# Fitting a nanobody to a phage capsid protein

How does a binder grip a surface that is part oily and part charged? That was the problem posed by our target, a phage capsid protein from Alphaproteobacteria, at a site where helix and strands mix aromatic side chains with acidic and basic ones. Nonpolar groups favor burial, but polar groups stripped of water need new partners.

All the structures and binding outcomes here were computed, and none was measured.

The target sequence: MTVGHYASAVTSSAVMELLKPFDPRIVGTLPLGIAVPGSDIDIVCHALDPNAFAEIVWTHYQSADDFVLYRWAKGTRPAIARFVWDGWPFELFGDLRPVDLQQGWIHFEVERRLLALDDGRLRRAVGRLRADGLKTEPAFAAVLGISGDPYRGLLELAAETDAALRARLVACGLG

The starting nanobody: DVQLVESGGGLVQPGGSLRLSCAASESIFRGSAMAWYRQGPGEQRELVAVIFSSGYAKYADSVKGRFTISRDNAKNMVYLLMSNLRPEDTAVYYCNRGRRSPWGQGTQVTVSS

Co-folded model of the target and the binder:
């Protein structure tokens, strides 16, 4: 897993308290329990005022190792920060959309729901694919037999009930 | 490989103007927030101004209204236009994306009384 739990780095960085006005939520593989070595601490935020978000992040983290802060060029042009704190790589993502509407959150939530319904077989299969270098959403899509774009496929699953998700796991021999 | 080159410094009279330039490698620049810092004799390096990739800028109180930071994202350039210069603005000026990134050599600004 990792040396020291990622939660201690979250606490020592004070990132959740500092970003509280922006609805910060930890997502990604660490809270899901499927992280690989080198996994980031990913935090998604609602940054209705992206300049205010950027200013707070820069003010508090510009002296951290490997610090960068930029705007993504496409879409809603979210603010992205990366840095290292307590040996952990962080990625902060600030977007104009409320977090509940962000793909990163929606993917995280459906992955969490699937893993909660799982008896361990889904987790192990996804873990093997991730160890082989697949990103998370492609790994889930492959195990679940979802054709086409894995990112879109998982977004579509997010609309299904837990009963429907369980039935899908059973149909794949996972549940 | 040279990562940051500051230029445009020199000797200027009080009330005068200078324009500093910072050429950054793409690996440093990449649309990142960029800042100007300065260090006077025997002093700590202090923030002068920061410009975010959007063009939003923020200034230290001591230079607000007199200095303007700007950027050219296509050329990976950051500028500092200094107007109404005062003797206390005398310093070596540096640009960087964060304090722990490698520093350039800086450019000397001297405002003579």

Numbering runs sequentially along each chain, not by an antibody scheme. Each trial mutated the working design, the best binder up to that point, and was compared with it.

## Trial 1: A33I

We began with A33I, which enlarged the binder's Ala33 in CDR1, the first binding loop. The starting design had no reliable placement on the target, so the alanine had no known partners. The predicted verdict was a loss. Isoleucine gave no dependable pose either, leaving the cause unclear.

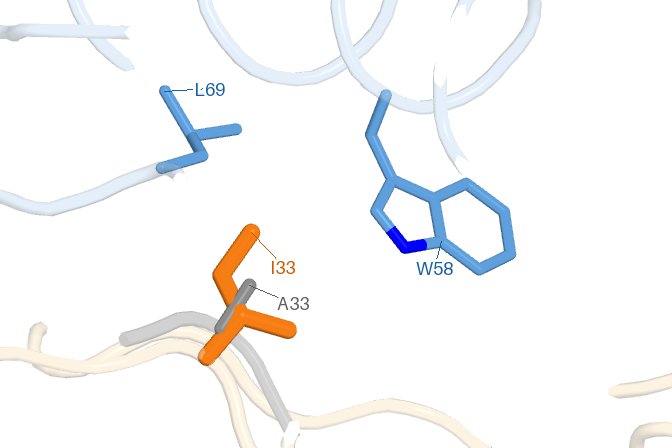
A33I near the target's Trp58 and Leu69, with the old side chain gray, the new one orange and target residues blue. These views use one predicted model apiece and draw its polar contacts as dashes; the text follows the consensus of the predictions, so the two can differ.

## Trial 2: K58H

K58H replaced the binder's Lys58, in CDR2 and without assignable contacts, with a shorter, mostly neutral histidine. Predicted binding by this variant trailed that of the working design. Its placement remained uncertain, so no contact explained the drop.

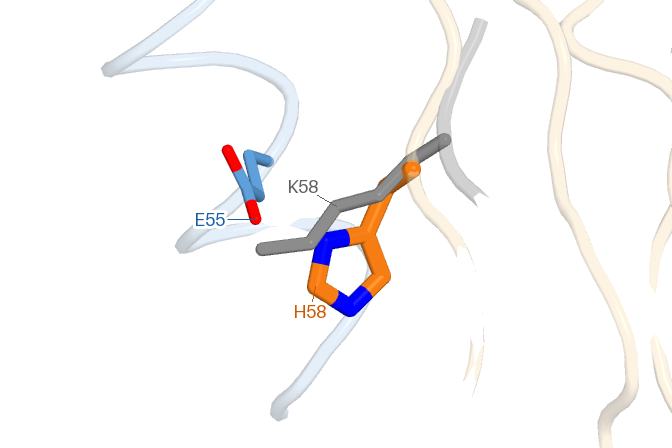
K58H beside the target's Glu55.

## Trial 3: A35E+Y56H+G98N

A35E+Y56H+G98N put one polar residue into each binding loop, at positions with no established partners. It yielded a looser predicted binder. With the pose still unresolved, no single mutation could be blamed.

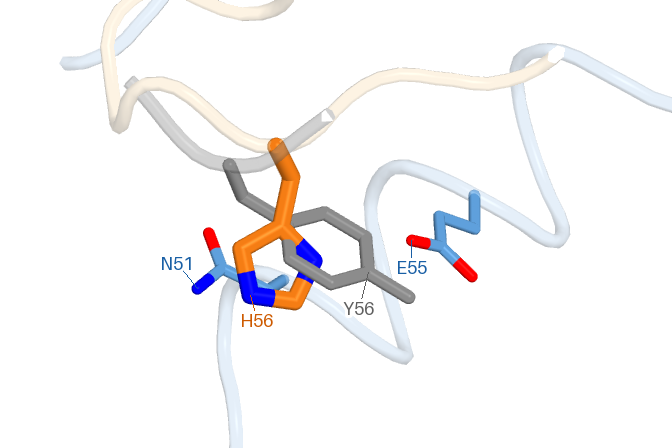
Y56H with the target's Asn51 and Glu55.

## Trial 4: R99N

R99N removed the positive charge of the binder's Arg99 in CDR3, whose contacts were unknown. With it applied, predicted binding was roughly maintained. Asparagine did not settle the pose, and the working design stayed unchanged.

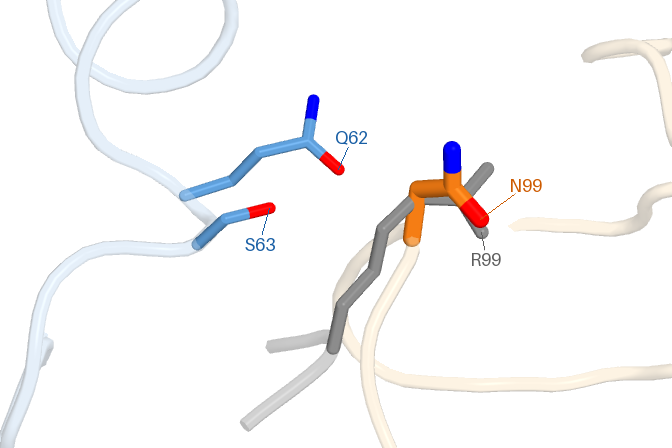
R99N near the target's Gln62 and Ser63.

## Trial 5: F52Y+S53I+R97A

F52Y+S53I+R97A added a hydroxyl and a branched hydrocarbon to CDR2 and trimmed an arginine from CDR3. None of the old residues had a defined partner. The combination weakened modelled binding, and no trustworthy pose emerged to say why.

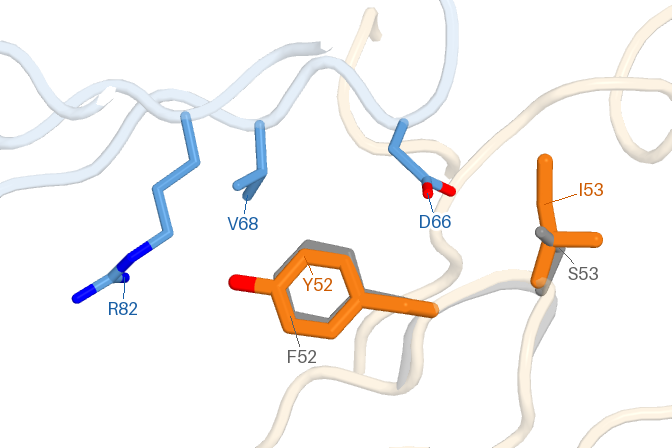
F52Y+S53I with the target's Asp66, Val68 and Arg82, the old binder laid onto the new pose.

## Trial 6: S32N+Y56F+R99N

S32N+Y56F+R99N paired the earlier CDR3 mutation with an amide in CDR1 and a lost hydroxyl in CDR2, again without known contacts. Once these were made, the predicted interaction was undermined. The variant could not be placed reliably. Since R99N alone had been neutral, suspicion fell on the other two or on the combination.

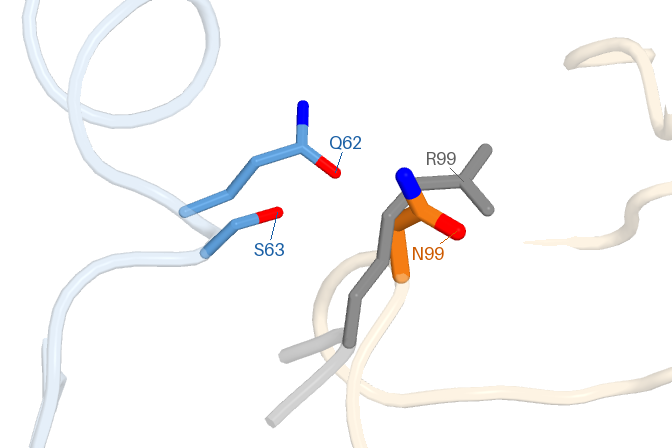
The R99N mutation alongside the target's Gln62 and Ser63.

## Trial 7: A33F

A33F put an aromatic ring on the binder's Ala33, still without assigned partners. The computed verdict was a loss. The pose stayed uncertain, though two larger residues had now fared worse than alanine, hinting that size mattered.

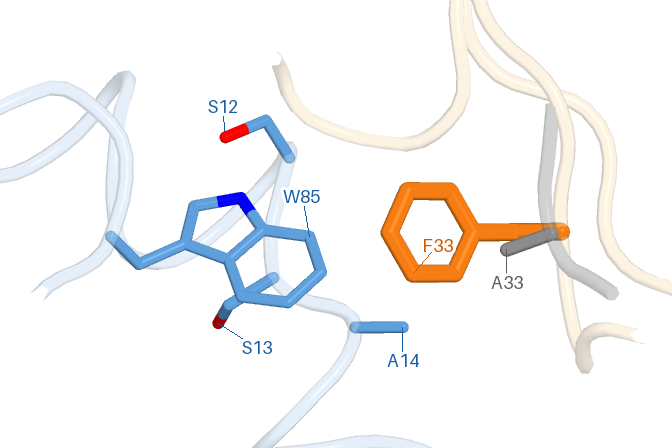
A33F with the target's Ser12, Ser13, Ala14 and Trp85, the old binder laid onto the new pose.

## Trial 8: S32F

S32F placed the same ring one position earlier, on the binder's Ser32, which also lacked defined contacts. Predicted binding by this variant surpassed that of the working design. A credible pose now appeared, with Phe32 lying against the target's Val68 and Tyr70. The ring probably covered a nonpolar strand surface that serine could not. S32F was carried forward.

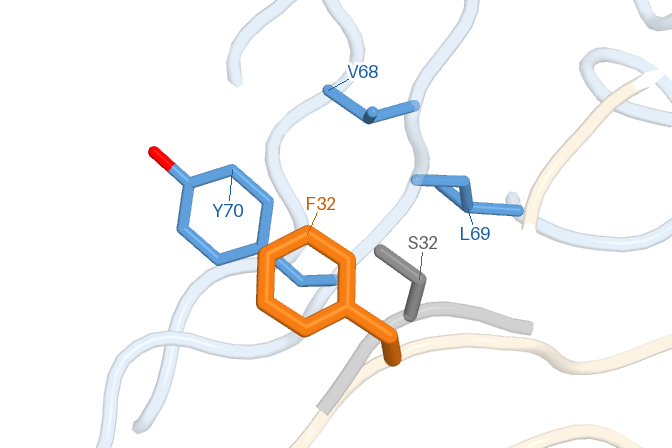
S32F with the target's Val68, Leu69 and Tyr70.

## Trial 9: G31Y

G31Y gave a side chain to the binder's Gly31 in CDR1, which made a backbone-to-backbone hydrogen bond with the target's Arg71. It yielded a predicted binder about equivalent to the working design. Tyrosine kept that bond and reached the target's Ala73, but the extra contact apparently added little. The mutation was not retained.

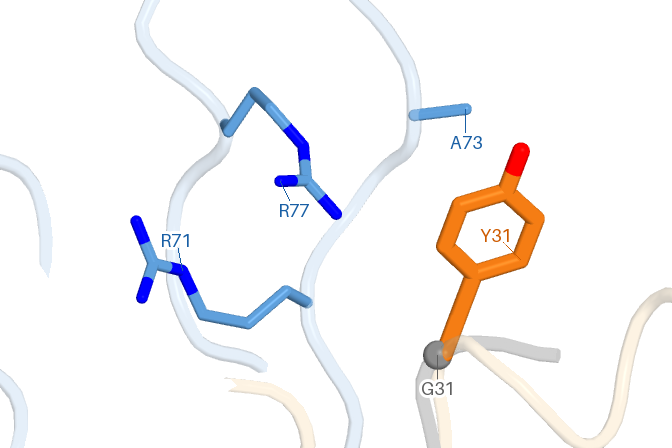
G31Y with the target's Arg71, Ala73 and Arg77.

## Trial 10: F52M

F52M altered the binder's Phe52 in CDR2, which rested on the target's Ala54, Glu55, Trp58 and Leu69. With it applied, predicted binding was reduced. The pose became uncertain again. Methionine is also nonpolar, but its flexible chain probably could not replace a flat ring spanning helix and strand.

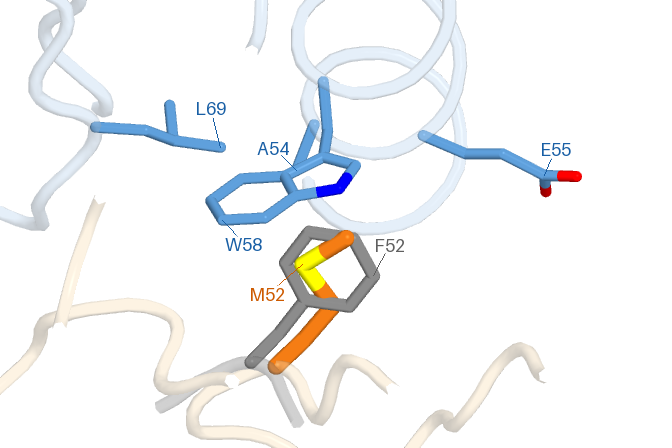
F52M with the target's Ala54, Glu55, Trp58 and Leu69.

## Trial 11: F32Y+A35P+F52Y

F32Y+A35P+F52Y added hydroxyls to both of those binder rings, Phe32 on the target's Val68 and Tyr70, and Phe52 on its helix and Leu69. It also put proline at the binder's Ala35, which touched the target's Trp58. Together they greatly weakened predicted binding, and no reliable pose survived. Burying unpartnered hydroxyls may have been costly, but this trial could not separate the mutations.

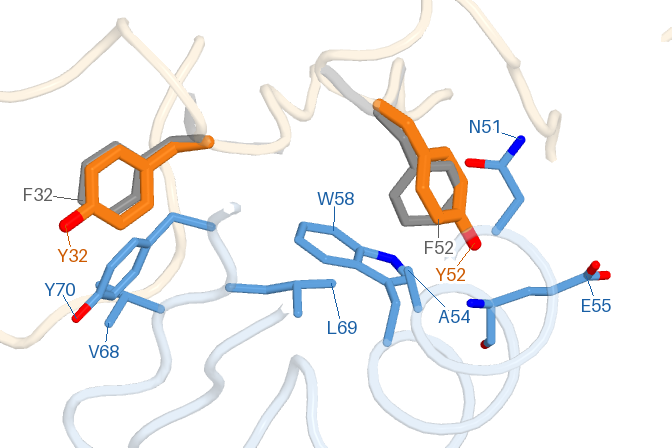
F32Y+F52Y with target residues including Glu55, Trp58, Val68, Leu69 and Tyr70, the variant laid onto the earlier design's pose.

## Trial 12: Y56N

Y56N shrank the binder's Tyr56 in CDR2, which both leaned on and hydrogen-bonded to the target's Glu55. Once it was made, the predicted interaction was greatly strengthened. Asparagine kept the hydrogen bond without the packing.

Elsewhere, the binder's Arg99 gained a backbone pairing with the target's Phe67, while its Arg100 bonded to the backbone of the target's Asp66 and settled against Val68. The binder's Tyr37 and Ser54 lost hydrogen bonds to the target's Gln62 and Asn51, respectively, and its Phe52 left the target's Ala54.

Perhaps the compact amide let the nanobody shift and bring CDR3 onto the strand. Histidine and phenylalanine, tried here only in combinations, had both kept a ring. Y56N joined the working design.

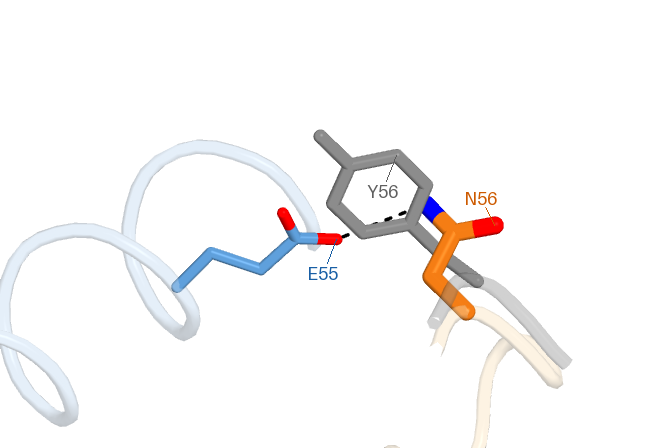
Y56N beside the target's Glu55.

## Trial 13: A33F

A33F returned in this new setting, where the binder's Ala33 touched the target's Leu69 and shared a backbone hydrogen bond with it. The predicted verdict was a large loss, and the pose was no longer dependable. Such close backbone pairing probably left no room for bulk, consistent with both earlier trials at this position.

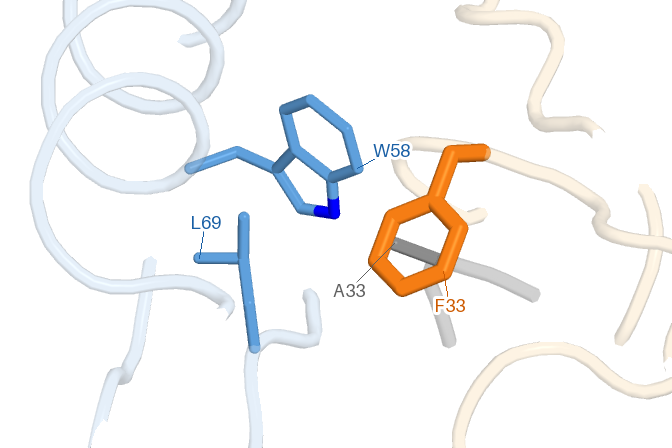
A33F with the target's Trp58 and Leu69.

## Trial 14: G31Y+A35P+S101P

G31Y+A35P+S101P revisited two CDR1 mutations and added a proline in CDR3. The binder's Gly31 paired with the backbone of the target's Arg71, while its Ala35 and Ser101 had no lasting contacts. Predicted binding by this variant surpassed that of the working design.

Tyr31 kept the backbone bond and lay against the target's Ala73 and Arg77. Pro35 met the target's Trp58, and Pro101 only grazed its Asp66. The binder's Arg99 also gained a salt bridge to the target's Asp65 and a backbone bond with Asp66.

Added packing and stiffer loops may both have helped, but no mutation earned individual credit. G31Y alone had been neutral earlier, and A35P had been part of a large predicted loss. All three were carried forward.

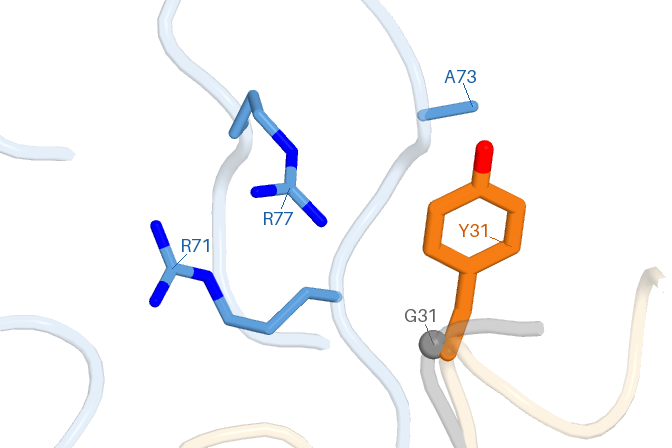
The G31Y mutation alongside the target's Arg71, Ala73 and Arg77.

## Trial 15: R99N

R99N now replaced a well-connected residue. The binder's Arg99 touched the target's Ser63 and bonded to its backbone, formed the salt bridge with Asp65, and paired backbones with Asp66 and Phe67. Predicted binding came out about the same as for the working design.

Asparagine lost the salt bridge and the packing, kept the hydrogen bonds to the target's backbone, and added one to its Ala64. Those bonds may have mattered more than the charge. Arginine stayed.

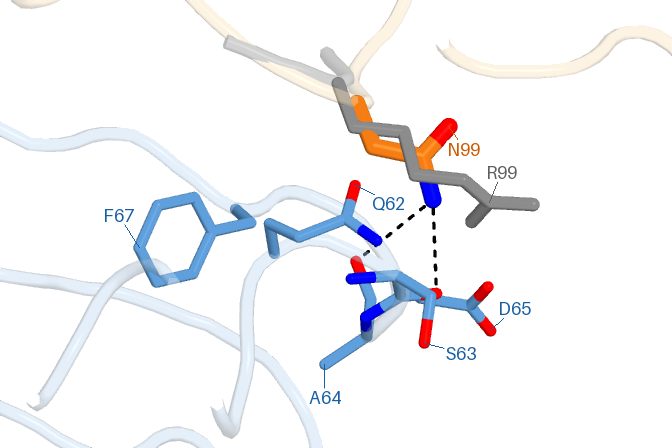
R99N with the target's Gln62, Ser63, Ala64, Asp65 and Phe67.

## What this target wants

The best design carried G31Y+S32F+A35P+Y56N+S101P. It had a confidently modelled interface and was predicted to bind far better than the start.

Its sequence: DVQLVESGGGLVQPGGSLRLSCAASESIFRYFAMPWYRQGPGEQRELVAVIFSSGNAKYADSVKGRFTISRDNAKNMVYLLMSNLRPEDTAVYYCNRGRRPPWGQGTQVTVSS

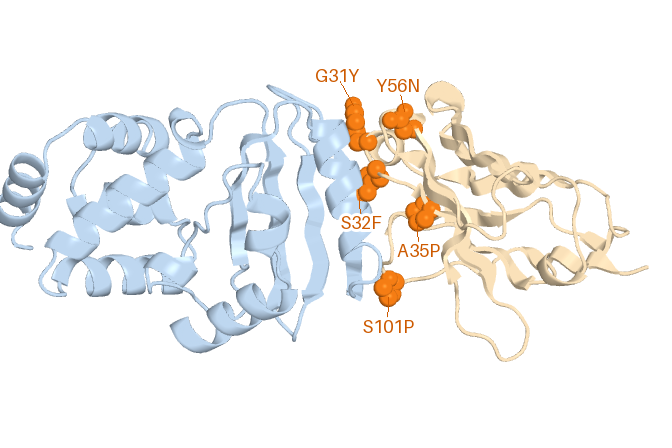
The whole final complex, with the target pale blue, the binder pale orange and side chains that differ from the start as orange spheres.

The predictions favored a binder that paired backbones with the target's strand: binder positions 31 and 33 with the target's Arg71 and Leu69, and positions 99 and 100 with its Asp66 and Phe67. Beside that, the binder's Ala33, Pro35, Leu47, Val50 and Phe52 formed a nonpolar cluster around the target's Trp58.

Among binder side chains, the predictions favored phenylalanine at 32, against the target's Tyr70, and at 52, over its Trp58 and Leu69. They favored a small residue at 33 and a compact hydrogen-bonding one at 56, facing the target's Glu55. Position 99 accepted arginine or asparagine, while Tyr31, Pro35 and Pro101 were favored only as a set.

They argued against bulk at 33, methionine at 52 and histidine at 58 and, more tentatively because it was tried only in combinations, against tyrosine in place of either phenylalanine.